Minibinder design against a bacterial arylsulfatase regulatory protein

Target sequence: MTRTEMLEIMKRLDARANGLLLTGASDIDLLGGMFDLMPDFKALLDSPYNGEIEANARRFPGLYRYGVMLSNVAEGIADGAIRVPR

Starting binder: MSDGFLREFLIAAWKSKGASPEEKREAVVYLARRYMDSMGYNEETKERAIRRIREYLERGPEDPEEVAEEVLRILAEEKREQEAA

Co-folded model of the target and the binder:
Amino acid sequence: MTRTEMLEIMKRLDARANGLLLTGASDIDLLGGMFDLMPDFKALLDSPYNGEIEANARRFPGLYRYGVMLSNVAEGIADGAIRVPR
Amino acid sequence: MSDGFLREFLIAAWKSKGASPEEKREAVVYLARRYMDSMGYNEETKERAIRRIREYLERGPEDPEEVAEEVLRILAEEKREQEAA
Repeated sequence: MTRTEMLEIMKRLDARANGLLLTGASDIDLLGGMFDLMPDFKALLDSPYNGEIEANARRFPGLYRYGVMLSNVAEGIADGAIRVPR
Repeated sequence: MSDGFLREFLIAAWKSKGASPEEKREAVVYLARRYMDSMGYNEETKERAIRRIREYLERGPEDPEEVAEEVLRILAEEKREQEAA
């Protein structure tokens, strides 16, 4: 993977994350979106650029905000406030 | 590394306050199934992985971090077996 390819994946992820945020996605939709985005996340994390993800995530604010919202969903599940589908 | 998000949610599901043991098991199974759906597991592999996960969870493990690690280990092993076939 080249740096250009890494940035294109980041850009694609940011666009998809912004889409979820703009639609007013529920906690369950945010969780579902995580799985939809997961192949691209895996490609980034397995890349030589995995150490740069945080630095580049600030250039892609939708992706950063989505990560924060996912952490809040996980806390809600642990607290019993959010129910995982069966 | 790529399993970090799944790990966080598996831990959260297993320690969920107010959830019955059955609800916790089904939440973990749901997360594992969604992961496999997105990551290219075929139907035979998914069925086998889910069976192994359920068998493990019914033993009543207590530590959410150990549960998450065992589930992730099962998923990784099954993917390697699928790719080797």

All structures here are predicted, and every binding outcome is inferred from them, not measured.

Trial 1. It would seem that M1S leaves predicted affinity for the target higher. Met1, in the binder's N-terminal loop, rests against target Leu45, while the smaller serine only grazes it. The contacts do not explain the gain. M1S is carried forward.

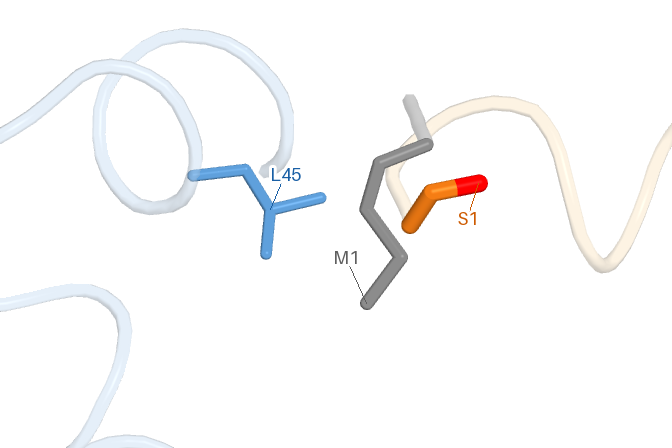
M1S beside target Leu45, with the old side chain in gray, the new one in orange and the target in blue. Dashes in these pictures mark polar contacts in a single prediction; a bond that most other predictions lack is treated as absent in the text.

Trial 2. In terms of predicted binding, Y35K makes the binder far inferior to the running best. Tyr35, on binder helix 2, lies against target Phe35 and Met38, and the lysine variant cannot be placed reliably. A flexible, charged side chain is probably a poor substitute for a ring on this nonpolar patch. Tyr35 stays.

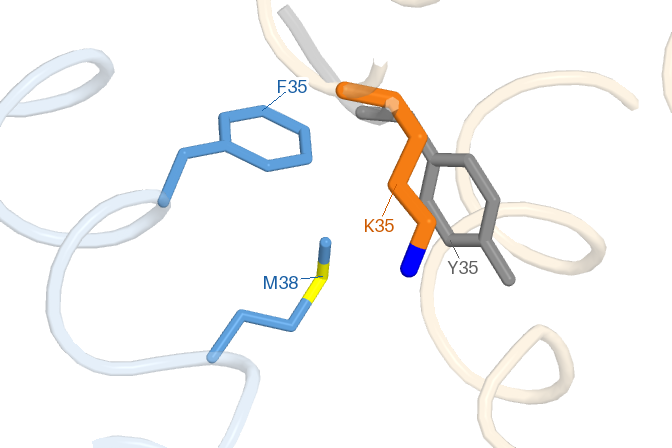
Y35K with target Phe35 and Met38.

Trial 3. For A12W, the predicted outcome is a large loss of affinity. Ala12, on binder helix 1, fits against target Ala74, Ile77 and Ala78. Tryptophan yields no dependable binding arrangement, presumably because its indole cannot fit where a methyl group does. The mutation is dropped.

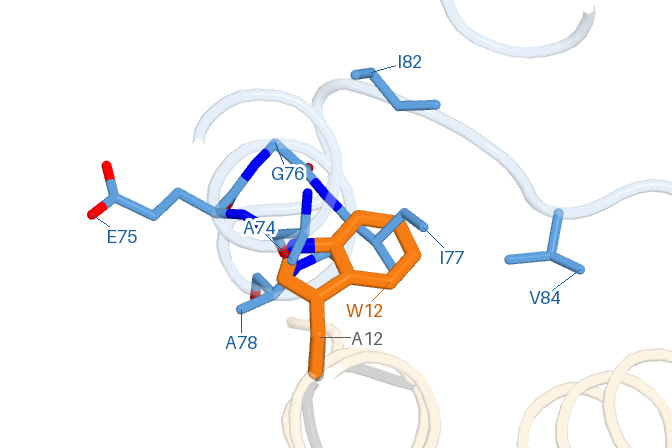
A12W laid onto the earlier design's pose, near target Ala74, Ile77 and Ala78.

Trial 4. The computed verdict on E8M with S16Q is improved binding. On binder helix 1, Glu8 contacts only target Ala74, whereas Met8 also reaches Leu70 and Ser71. In the following loop, Gln16 loses serine's hydrogen bond to the target Ile77 backbone, and binder Lys15 leaves target Ala78. Methionine's wider nonpolar coverage may outweigh these losses, though neither mutation is tested alone. Both are kept.

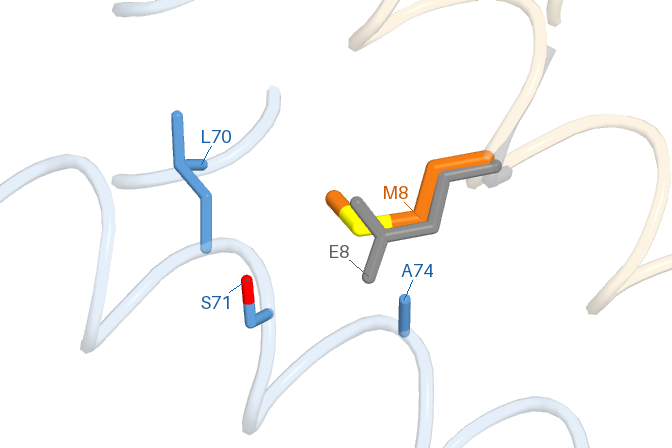
E8M with target Leu70, Ser71 and Ala74.

Trial 5. With the running best as the baseline, S2G with E26D raises predicted affinity. Binder Ser2 only skims target Lys42 and Leu45, while Gly2 hydrogen-bonds through its backbone to target Asp46. On helix 2, the shorter Asp26 turns a marginal contact with target Arg86 into a salt bridge. Either polar link could account for the gain, and both mutations are carried forward.

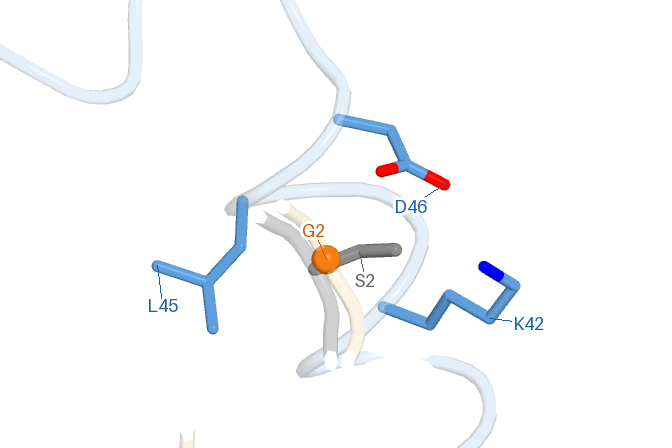
S2G with target Lys42, Leu45 and Asp46.

Trial 6. It would seem that G2R with E22W leaves predicted affinity about where it was. Binder Arg2 gives up the bond to target Asp46 and merely brushes Leu45 and Asn50, so that bond may be dispensable. Position 22, on helix 2, has no lasting target contact with either side chain. Neither mutation is kept.

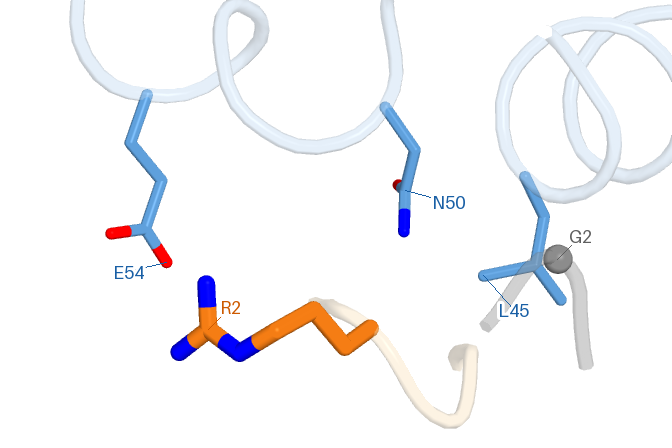
G2R near target Leu45, Asn50 and Glu54, with the old binder laid onto the new pose.

Trial 7. In terms of modelled binding, A12L with A27T puts the binder far below the running best. Leu12 contacts target Ala74 and Ala78 instead of Ala74 and Ile77, and binder Met8 loses target Leu70. On helix 2, Thr27 keeps alanine's contact with target Val84. New polar links, from binder Gln16 to target Ile77 and binder Glu23 to target Arg83, do not compensate. Crowding at position 12 is a plausible cause, and the pair is dropped.

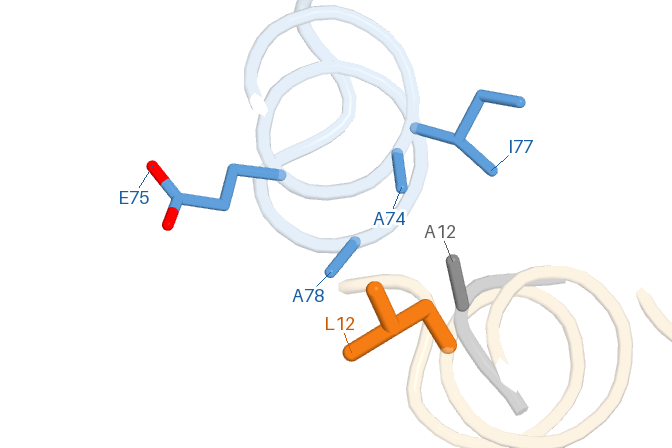
A12L with target Ala74, Glu75, Ile77 and Ala78.

Trial 8. For F9V, the predicted outcome is a loss of affinity. Phe9, on binder helix 1, nestles among target Leu31, Met34, Leu70, Val73, Ala74 and Ile77. Valine hardly reaches Leu31 and Ala74, and binder Phe5 and Ala27 lose contacts too. It seems too small for this hydrophobic pocket, and new hydrogen bonds from binder Gln16 do not make up the difference. Phe9 stays.

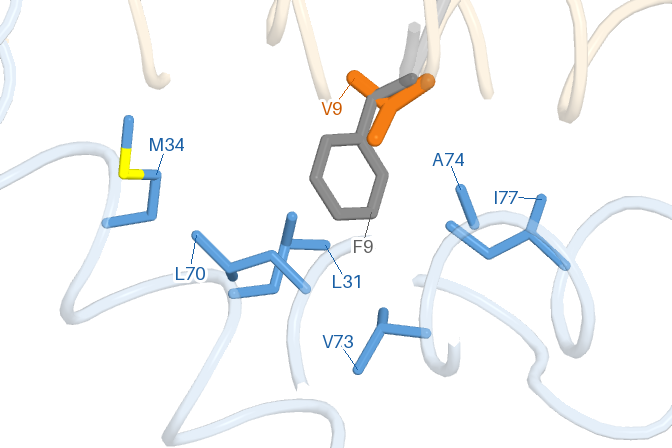
F9V among target Leu31, Met34, Leu70, Val73, Ala74 and Ile77.

Trial 9. The computed verdict on A13Y with M39Q is greatly reduced binding. Tyr13, on binder helix 1, settles against target Ile77 and Val84, where alanine only grazes Ile77, but binder Ala27 and Tyr30 lose Val84. On helix 2, Gln39 retains little of methionine's contact with target Met38, Pro39 and Lys42. Either displacement by tyrosine or a polar amide replacing nonpolar packing could be responsible. Both are discarded.

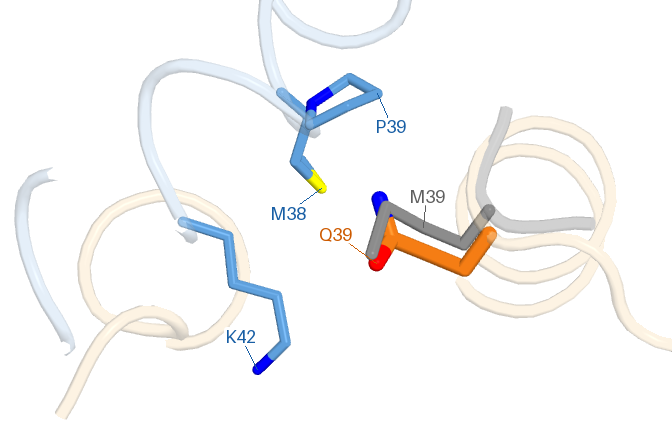
M39Q with target Met38, Pro39 and Lys42.

Trial 10. Against the running best, A12V with R34Q lowers predicted affinity. Val12 adds target Ala78 to alanine's contacts, but binder Met8 again loses target Leu70. On helix 2, Gln34 stays against target Phe35 but lacks arginine's hydrogen bond to the target Gly32 backbone. The extra bulk and the missing bond may both matter, and neither mutation is kept.

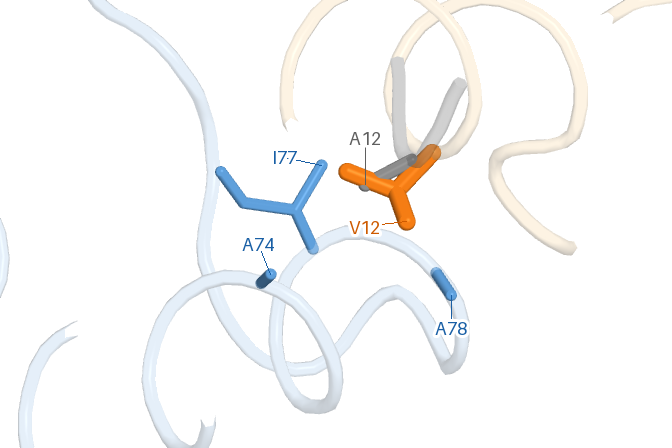
A12V with target Ala74, Ile77 and Ala78.

Trial 11. It would seem that G2I with Y30F leaves predicted affinity much lower. Ile2 trades the bond to target Asp46 for contact with target Met38, Phe41 and Leu45, while binder Phe5 loses Phe41, perhaps displaced by the isoleucine. On helix 2, Phe30 covers target Val84 and Pro85 as tyrosine does, and binder Arg34 gains a salt bridge to target Asp36. The pair is dropped.

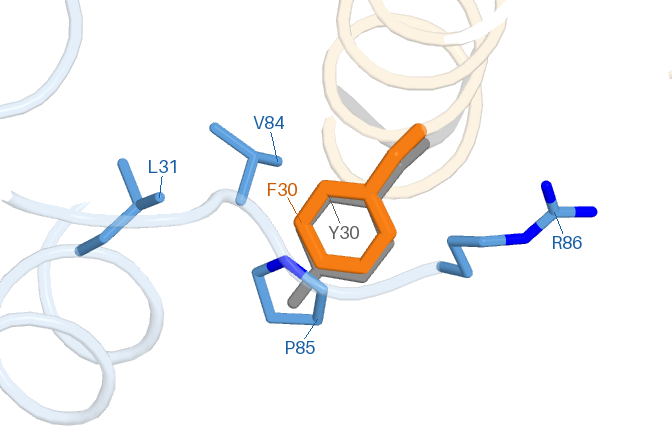
Y30F with target Leu31, Val84, Pro85 and Arg86.

Trial 12. In terms of predicted binding, A12I makes the binder far inferior to the running best. Isoleucine keeps target Ala74 and Ile77 and adds Ala78, yet binder Phe5 loses target Gly67 and Leu70, and binder Met8 also loses Leu70. The larger side chain probably props helix 1 away from the target, which fits the setbacks in the tryptophan, leucine and valine variants. Ala12 stays.

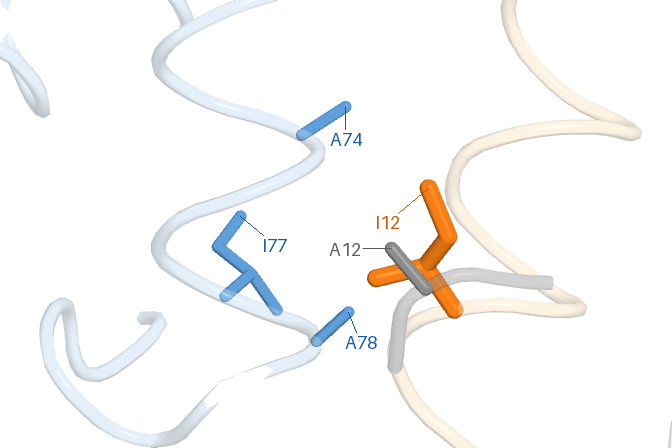
A12I with target Ala74, Ile77 and Ala78.

Trial 13. For G2S with K17G, the predicted outcome is a loss of affinity. Binder Ser2 forfeits the bond to target Asp46. In the loop after helix 1, Gly17 preserves the backbone hydrogen bond with target Ala78 but loses lysine's contact with target Asp79, and it may also loosen the loop. The effects cannot be separated, and both mutations are discarded.

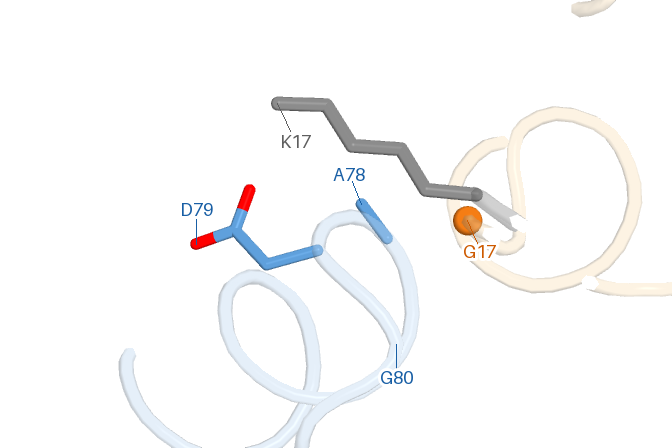
K17G with target Ala78, Asp79 and Gly80.

Trial 14. The computed verdict on Y30W is essentially unchanged binding. Tryptophan retains target Val84 and Pro85 and extends to target Leu31, Phe35 and Arg86. The wider footprint brings no clear benefit, perhaps because tyrosine already supplies the useful packing. Tyr30 stays.

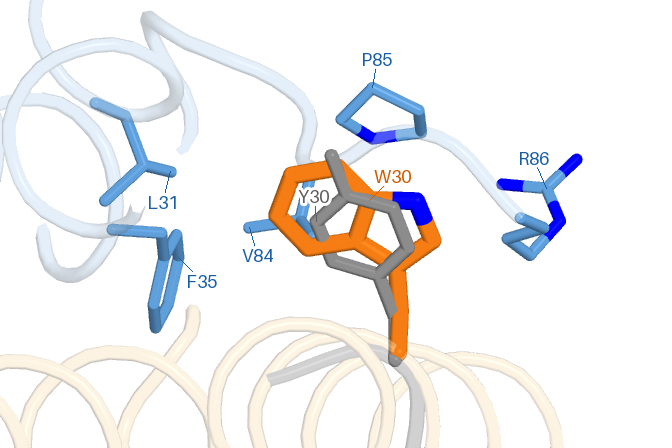
Y30W with target Leu31, Phe35, Val84, Pro85 and Arg86.

Trial 15. With the running best as the baseline, F9L with S38A lowers predicted affinity. Of phenylalanine's pocket contacts, Leu9 holds only target Leu31 and Ala74, and the binder's own Leu31 parts from target Leu31. On helix 2, Ala38 touches target Phe35 but cannot form serine's hydrogen bond to its backbone. An underfilled pocket would agree with F9V, though the lost bond may contribute. Neither mutation is kept.

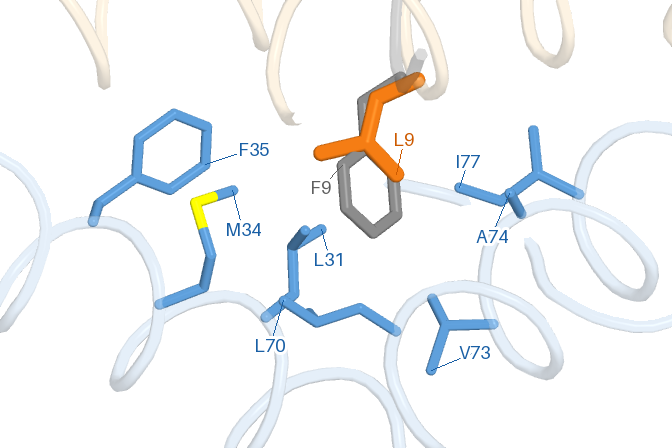
F9L among target Leu31, Met34, Phe35, Leu70, Val73, Ala74 and Ile77.

Trial 16. It would seem that L6I with Y30F leaves predicted affinity roughly level. Ile6, on helix 1, meets target Phe35 as leucine does, although binder Tyr35 loses that contact. Phe30 keeps target Val84 and Pro85 and adds Arg86. The Tyr30 hydroxyl looks dispensable, which points to G2I as the likelier problem in trial 11. The running best stands.

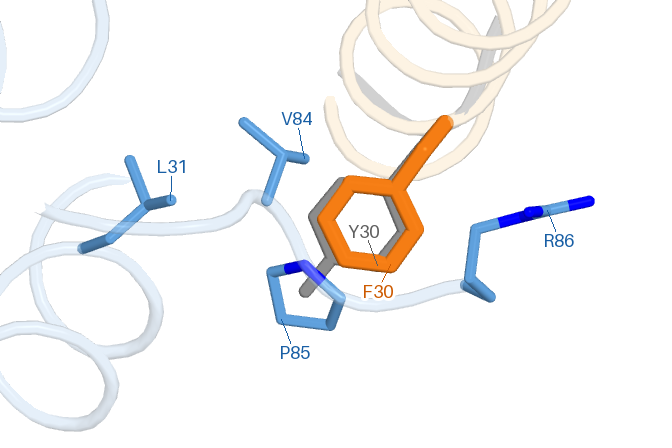
Y30F with target Leu31, Val84, Pro85 and Arg86.

Trial 17. In terms of predicted binding, L6I alone puts the binder about on par with the running best. Both isomers contact target Phe35, and their similar size and hydrophobicity may explain the tolerance. Binder Tyr35 loses its packing against Phe35 and binder Ser38 its hydrogen bond there, at no evident cost. Leu6 stays.

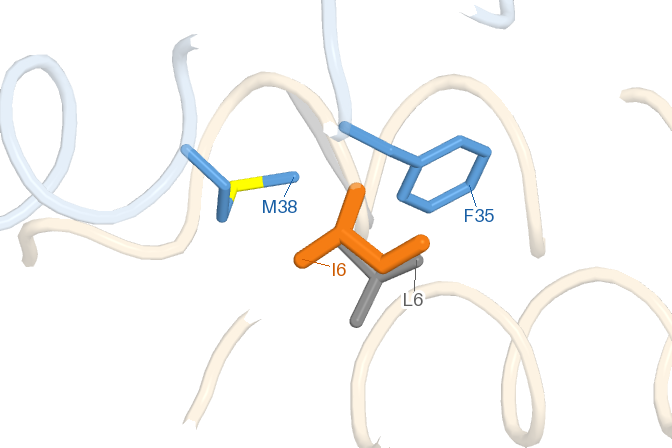
L6I with target Phe35 and Met38.

The best design overall comes from trial 5. It carries M1S, S2G, E8M, S16Q and E26D, has a confidently modelled interface, and is predicted to bind far better than the starting binder.

Final binder: SGDGFLRMFLIAAWKQKGASPEEKRDAVVYLARRYMDSMGYNEETKERAIRRIREYLERGPEDPEEVAEEVLRILAEEKREQEAA

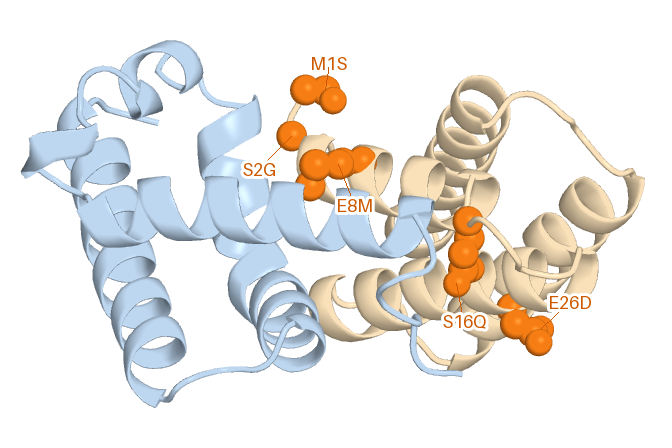
The final complex, with the target in pale blue, the binder in pale orange and the side chains that differ from the start as orange spheres.

For this target, the predictions favor two helices fitted closely to a mostly hydrophobic surface. On binder helix 1, they favor a large aromatic at position 9 to fill the pocket around target Leu31, Met34 and Ile77, and a small alanine at 12 against target Ala74 and Ile77. Nonpolar Phe5 and Met8 cover target Leu70, and position 6 accepts leucine or isoleucine.

On helix 2, they favor tyrosine at 35 against target Phe35 and Met38, and probably methionine at 39, while position 30 accepts tyrosine, phenylalanine or tryptophan over target Val84 and Pro85. Binder Gly2, Lys17, Asp26, Arg34 and Ser38 add polar links, though none is tested alone. The predictions argue against bulk at 12, a smaller side chain at 9, lysine at 35 and, less certainly, isoleucine at 2. Extra contacts at one position are no assurance of a gain, especially when neighbouring residues lose theirs.